Engineer: We have a nanobody designed against CoA pyrophosphatase from Caldilineae.

The target sequence is MKHDDSPIRTPFPPLIQALATRLRGPLPGRPAQARMAPRPRPGWDPSFRPPVPPREGGVLVLLYPCQDELCLPLIRRTEYNGAHSGQISLPGGAREPSDPDLIATAIREAHEEIGVDPKQITVLGTLTPLYIWASNFQVQPAVGWTPNRPAFQIDPREVAELLEVAISDLQNPANRHEEEWELRGHKVHVPFFKIHNHIVWGATAMILSELLAVMEEKATLS

The starting nanobody is QVQLVESGGGLVQAGGSLRLSCAASGRTSSLASMGWFRQAPGKEREFVAAIFLFTGITYYADSVKGRFTISRDNAKNTVYLQMNSLKPEDTAVYYCAAQKPTLFNDYLFDYDYWGQGTQVTVSS

Predicted starting complex, target first:
């Protein structure tokens, strides 16, 4: 009976198993991303063709247990002395030649930025790629799981603050807002999450919107 | 690491034209956008125009739309501001600014690099 305590590999939590299965199937895609897209968003039209091939990047949605909840880390990026400092984003960055794929890019960048151990991350799948028109990047979101809260170690050259965000907070309608902003002389309708006095919007919010749609099972398409 | 040098400022009569240049040097291969701001005495610095270097998309403040044109020469790492139909209200120090690329958001607000500025004076 000694082997009974470990002969069966401990399964993922039921929610994580369900998520992994759905990530291997059809994704909610652009309709789910659109729910949190600023309007207008340059380059959003599916027929848009960048003038040059985009650079590639990866971002990581890392799920882990925290205080009986499911959480993910976001980061507030280090400022460059600007008026709109501290963009909230997923860990991630540009592909390097040594990266075999964009999932590897996402994991390498998360290790560099917030100190998560790549060997402790189980890849569950990917979300729909997203084009960033301002910088000509195609971004691949990867979804990972780790069974214990990571021993985060931020790199202050890249990261000003680590935010541990509960999925339940993202699902809470009271934390979802939409405002009209004036951006460089243009009026833009901006959907966003407000989490612990932080504003999460743009590409990060769009990626999280698709994640939430996958997790809700009913990911009803429209 | 990136230096921005403005040129082309000066004194001009109302209705006249000037062309500003901003040459970027140093580690310029990764810049995402360049733009122009201006500051009149006693006023806050305000946005004038920007160009996104990969896509060529341009933005203008309402006060200069139709009169100013921003353009680029990527081979020279230089951005130009053609200012036509100048008004006394356009009198200011004009600053060039540049942004690094990011993959986290579409709207780049923070400018990483700034020039020293060039004076434009429009007399009536």
């Amino acid at each position: 009976m000694k082997h009974d305590d470990s002969p069966i590999r401990t399964p993922f939590p039921p929610l994580i198993q369900a998520l992994a299965t759905r990530l291997r199937g059809p994704l909610p895609g652009r309709p789910a991303q659109a729910r949190m897209a600023p309007r207008p968003r340059p380059g959003w039209d599916p027929s848009f063709r960048p003038p040059v091939p985009p650079r590639e990047g990866g971002v990581l949605v890392l799920l882990y247990p925290c205080q009986d909840e499911l959480c993910l880390p976001l980061i507030r990026r280090t400022e460059y002395n600007g008026a709109h400092s501290g963009q909230i984003s997923l860990p991630g960055g540009a592909r390097e030649p040594s990266d075999p794929d964009l999932i590897a890019t996402a994991i390498r960048e998360a290790h560099e930025e917030i100190g998560v151990d790549p060997k402790q991350i189980t890849v569950l799948g990917t979300l729909t790629p997203l084009y960033i028109w301002a910088s000509n990047f195609q971004v691949q979101p990867a979804v990972g799981w780790t069974p214990n809260r990571p021993a985060f170690q931020i790199d202050p050259r890249e990261v000003a603050e680590l935010l541990e965000v509960a999925i339940s907070d993202l699902q809470n309608p009271a934390n979802r807002h939409e405002e009209e902003w004036e951006l460089r002389g243009h009026k833009v309708h901006v959907p966003f999450f407000k989490i612990h006095n932080h504003i999460v919007w743009g590409a990060t919010a769009m990626i999280l919107s698709e994640l939430l749609a996958v997790m809700e099972e009913k990911a009803t398409l429209s | 690491q990136v230096q921005l040098v403005e040129s082309g400022g000066g004194l001009v009569q109302a209705g006249g034209s000037l062309r500003l240049s901003c040459a970027a040097s140093g580690r310029t291969s990764s810049l995402a956008s360049m733009g122009w701001f201006r500051q009149a005495p006693g006023k806050e610095r305000e946005f004038v125009a920007a160009i996104f270097l990969f896509t060529g998309i341009t933005y203008y403040a309402d006060s200069v739309k139709g009169r100013f044109t921003i353009s680029r020469d990527n081979a020279k790492n230089t951005v130009y501001l053609q200012m036509n139909s100048l008004k006394p209200e356009d009198t200011a120090v004009y600053y060039c600014a540049a942004q690094k690329p990011t993959l986290f958001n579409d709207y780049l607000f923070d400018y990483d690099y700034w020039g020293q500025g060039t004076q434009v004076t429009v007399s009536s």

How does it sit?

Analyst: Mostly on CDR2 and CDR3. Numbering sequentially along each chain, CDR2 lies against target residues W133 to N136, while CDR3 reaches from the target's P40 loop across to R77, F137 and W201. All structures and binding effects here are computed predictions, not measurements. Each mutant is compared with the template, meaning the best design so far.

Engineer: Binder F52, in CDR2, rests on target W133 and A134. Is the F52N mutant predicted to bind more strongly than the template?

Analyst: No, more weakly, and it has no reliable pose. A small polar amide probably cannot replace the phenyl ring against that nonpolar patch.

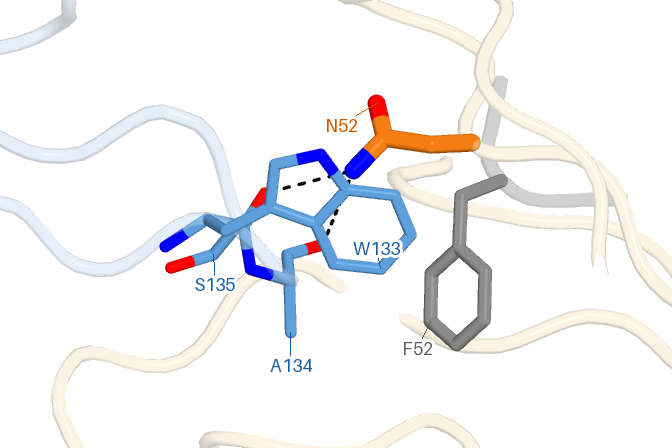
F52N beside target W133, A134 and S135, with the old side chain gray, the new one orange and target residues blue. In every panel, a dashed line is a polar contact in that particular model; some don't hold up in repeat predictions, and the text doesn't count them.

Engineer: In CDR3, L103 touches target G93, F137 and V139. Is the computed effect of L103R on affinity positive, negative or null?

Analyst: Strongly negative. The mutant cannot be placed with confidence. Leucine's neighbors are hydrophobic, so burying a long, charged side chain there is probably costly.

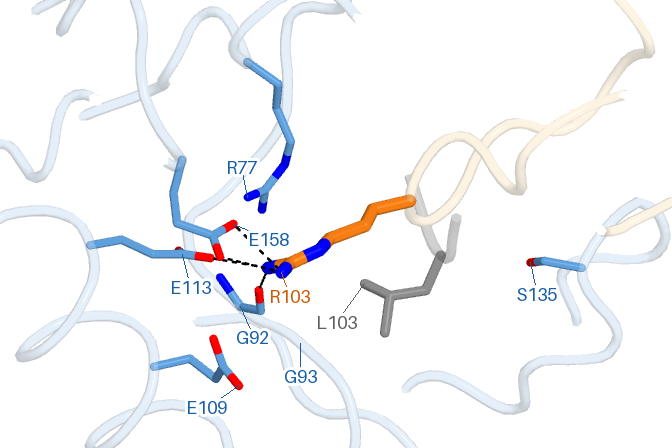
L103R with target R77, G92, G93, E109 and E113.

Engineer: F54, in CDR2, lies against target S135 and N136. What's F54R likely to do to binding?

Analyst: Likely diminish it a great deal. With the pose uncertain, I can only infer that a positive charge suits this spot poorly, perhaps because target R55 is nearby.

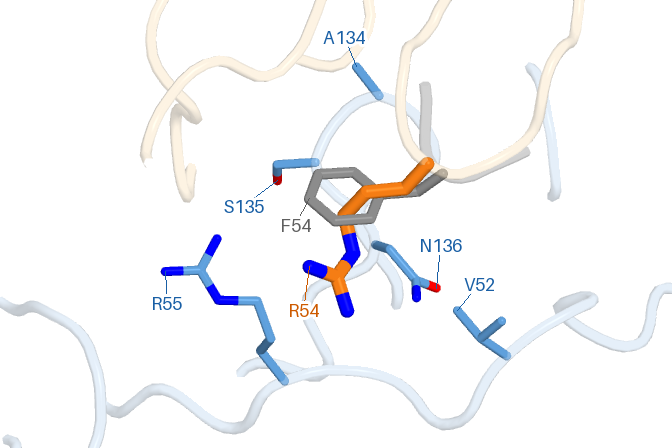
F54R with target V52, R55, S135 and N136.

Engineer: CDR3's Y107 hydrogen-bonds to the backbone of target P40 and packs against P42, L183, V188 and W201. Should we expect Y107F to bind worse than the template?

Analyst: No, about the same, so we keep tyrosine. Phenylalanine gives up the hydrogen bond and L183, holds the other contacts and adds target P38, while binder D106 picks up target I132. The hydroxyl appears dispensable.

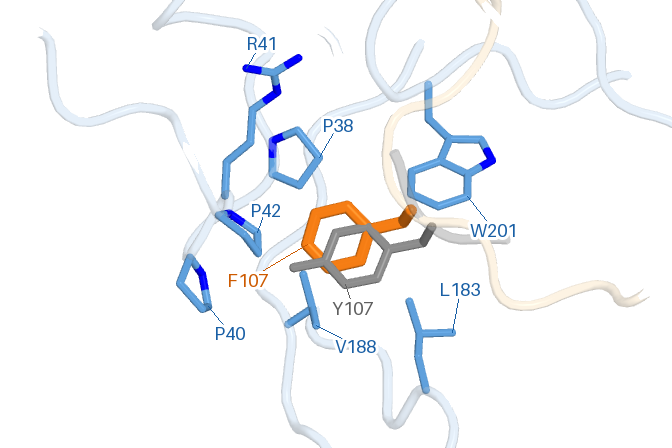
Y107F among target P38, P40, P42, L183, V188 and W201.

Engineer: Its neighbor L108 contacts target A134. Is predicted binding worse or better with L108E?

Analyst: Worse, and no convincing pose emerges. A carboxylate likely pays to shed its water where leucine simply made a nonpolar contact.

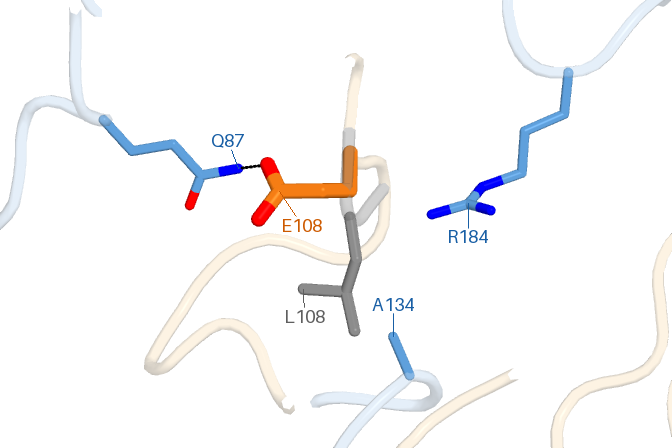
L108E near target Q87, A134 and R184.

Engineer: Y111, also in CDR3, leans on target R184. Does Y111W come out as a stronger binder in the predictions?

Analyst: No, far weaker, with no trustworthy placement. The larger indole may not fit beside the loop, though the old contact alone doesn't explain so big a drop.

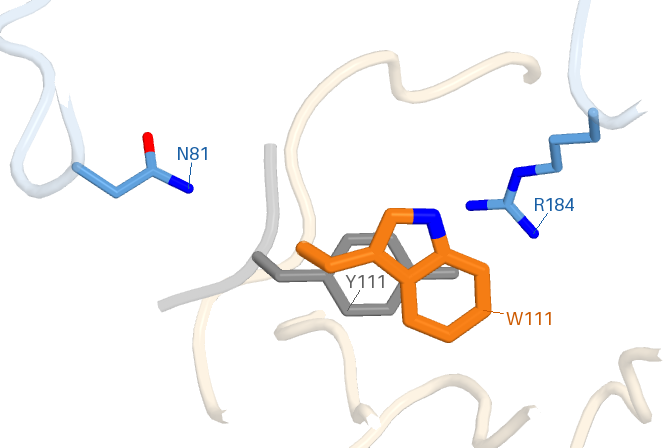
Y111W near target N81 and R184.

Engineer: F104, in CDR3, packs against target R77 and S89. Is the modelled effect of F104T positive, negative or null?

Analyst: Negative, and the binding mode becomes uncertain. Threonine is probably too short to fill the space, and it has no flat face to lay against the arginine.

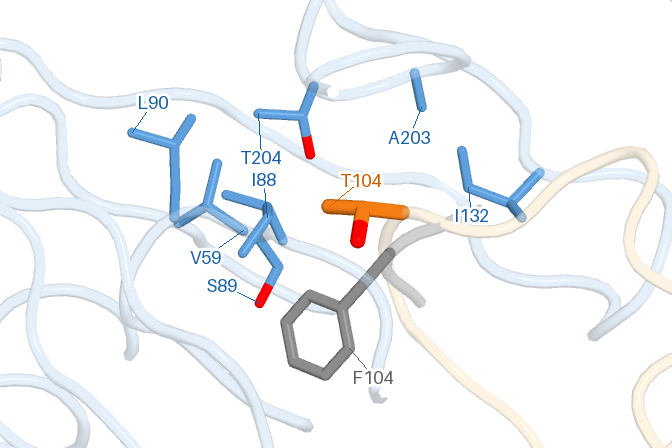
F104T with target V59, S89, L90 and I132.

Engineer: CDR3's D110 touches target H84. What's D110L likely to do to binding?

Analyst: Likely reduce it sharply. There is no dependable pose to inspect. Aspartate may suit these polar surroundings or help shape CDR3, but that single contact doesn't settle it.

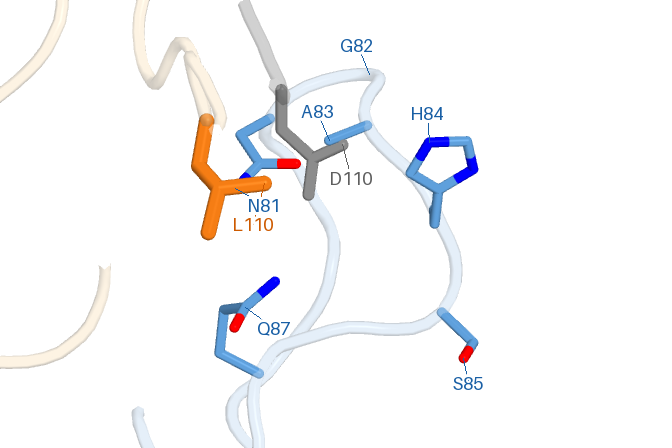
D110L beside target N81, H84, S85 and Q87.

Engineer: Back to binder Y107, with its bond to target P40 and its packing from P42 to W201. Should Y107M be expected to bind worse than the template?

Analyst: Yes, worse, and its pose is unresolved. Since phenylalanine is tolerated and flexible methionine is not, the site seems to want an aromatic ring.

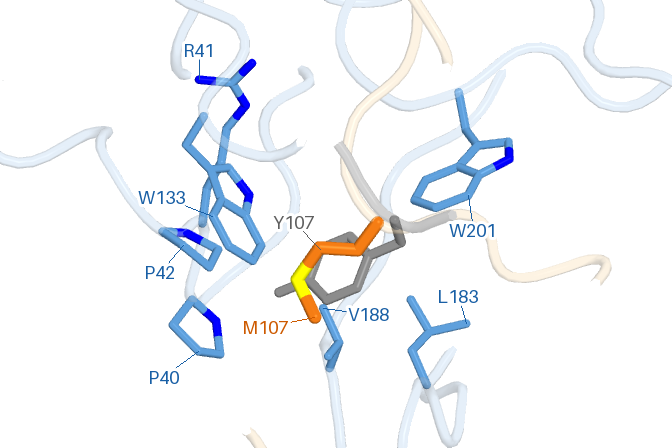
Y107M among target P40, P42, L183, V188 and W201.

Engineer: T55, in CDR2, only grazes target P51, Y131 and W133. Is computed binding worse or better with T55I?

Analyst: Better, so this mutant becomes the template. Isoleucine packs against target P51 and W133, probably turning a marginal contact into useful hydrophobic burial. Binder I57 also gains target P42. That comes despite binder N105 losing target W201, and binder D110 coming close to the like charge of target E79.

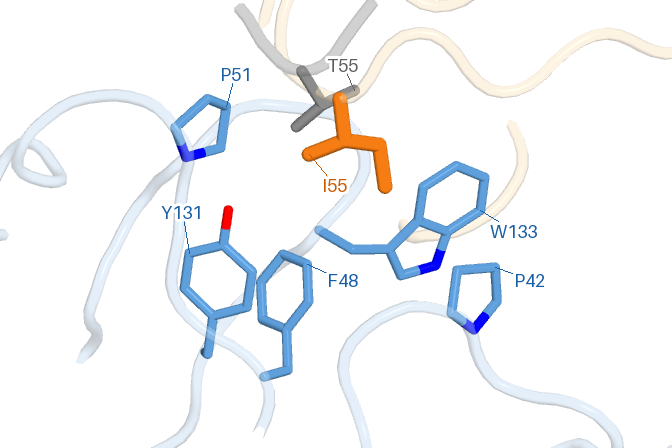
T55I with target P42, F48, P51, Y131 and W133.

Engineer: P101, in CDR3, sits against target S135. Is P101A predicted to be stronger than the T55I template?

Analyst: Yes, stronger, and we carry it forward. Alanine still touches S135. Binder L103 gains target G57 and binder D110 moves away from target E79, although binder L108 loses a backbone hydrogen bond to target R184. Removing proline's constraint may let the loop settle more comfortably.

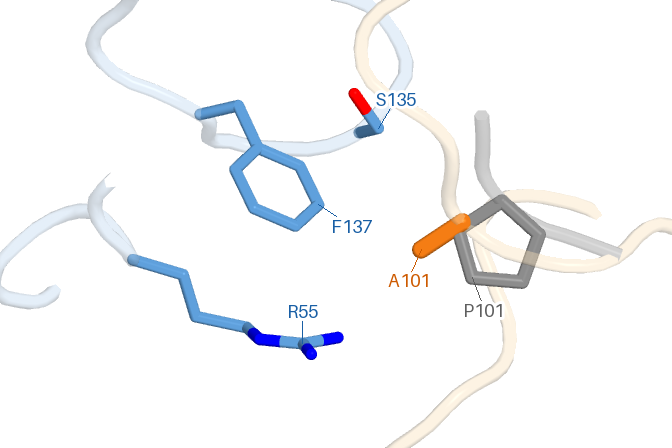
P101A near target R55, S135 and F137.

Engineer: In this template, CDR2's Y59 packs against target R184 and H186. Is the predicted effect of Y59H on affinity positive, negative or null?

Analyst: Negative. Histidine keeps H186 but loses R184, and binder D110 leaves target H84. The smaller ring probably cannot span both of tyrosine's partners.

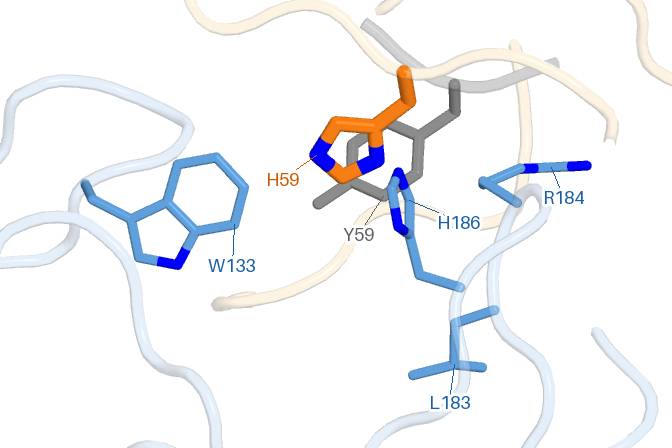
Y59H with target W133, L183, R184 and H186.

Engineer: Binder Y111 now only brushes target R184. What's Y111F likely to do to binding?

Analyst: Likely enhance it, so it joins T55I and P101A in the template. Phenylalanine has no consistent target contact itself. Elsewhere, binder I55 and Y107 gain target P42, and binder N105 gains target S135. Binder A101, D106 and D110 lose target S135, W133 and H84, respectively. The benefit looks indirect. Given the tryptophan result, a compact ring here may help the loop seat.

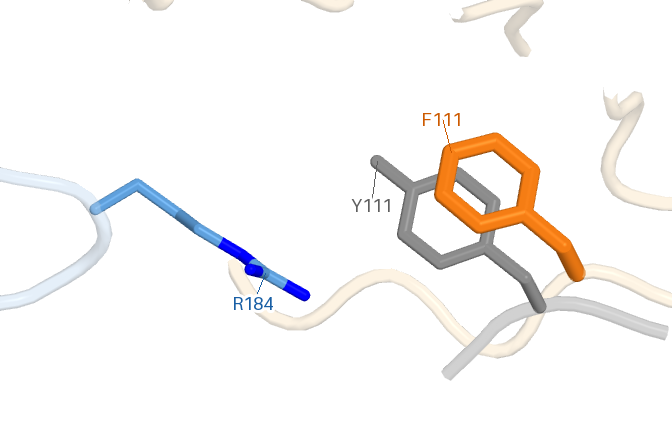
Y111F and target R184.

Engineer: T102, in CDR3, makes a backbone hydrogen bond to target S135. Should T102L bind worse than the template, by prediction?

Analyst: Yes, worse. The hydrogen bond survives and binder A101 regains target S135, so the contacts don't explain it. Threonine may support the loop's shape better.

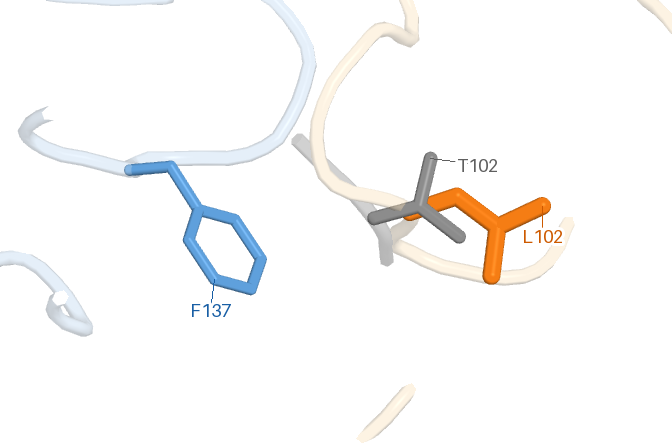
T102L near target F137.

Engineer: Binder F54 now contacts target V52, S135 and N136. Is modelled binding worse or better with F54V?

Analyst: Neither; it is about unchanged, and phenylalanine stays. Valine touches target P51 and N136, while binder A101 picks up target S135. Taken with the arginine mutant, this suggests nonpolar character matters more here than a ring.

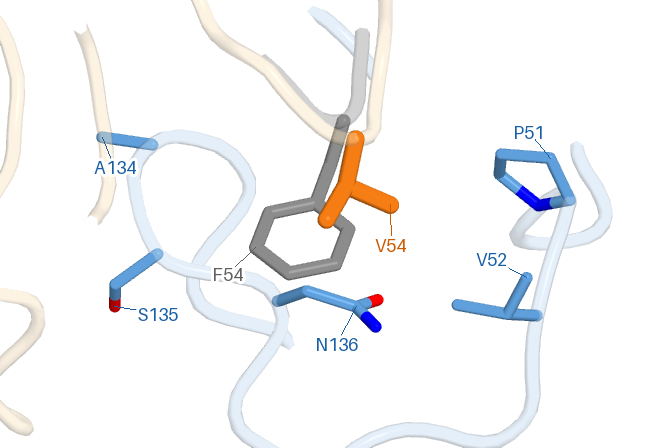
F54V with target P51, V52, S135 and N136.

Engineer: Which design is best overall?

Analyst: The one carrying T55I, P101A and Y111F. It is predicted to bind far better than the starting design, with a confidently modelled interface.

Its sequence is QVQLVESGGGLVQAGGSLRLSCAASGRTSSLASMGWFRQAPGKEREFVAAIFLFIGITYYADSVKGRFTISRDNAKNTVYLQMNSLKPEDTAVYYCAAQKATLFNDYLFDFDYWGQGTQVTVSS

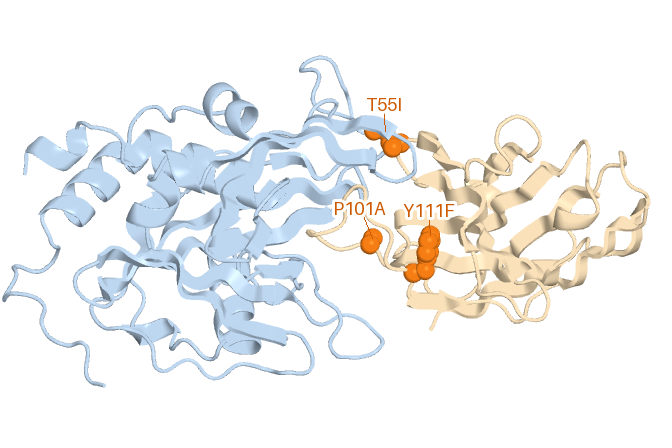
The whole final complex, with the target pale blue, the binder pale orange and side chains that differ from the start as orange spheres.

Engineer: So what does this target want from a binder?

Analyst: The predictions favor hydrophobic packing from both loops. In CDR2, they favor F52 on target W133 and A134, a nonpolar residue at 54, isoleucine at 55 against target P42, F48 and W133, and Y59 spanning target R184 and H186.

In CDR3, they favor L103 against target F137 and V139, the F104 ring against target R77, and an aromatic at 107 among target P38, P42, V188 and W201. Leucine suits 108, which ends up on target L183 and W201. Alanine at 101, threonine at 102, aspartate at 110 and phenylalanine at 111 are also preferred, possibly for the loop's shape.

They disfavor arginine at binder positions 54 and 103, glutamate at 108, smaller polar replacements at 52, 59 and 104, and methionine at 107. More hydrophobic bulk is not welcome everywhere, either: leucine at 102 or 110 and tryptophan at 111 all lower predicted binding.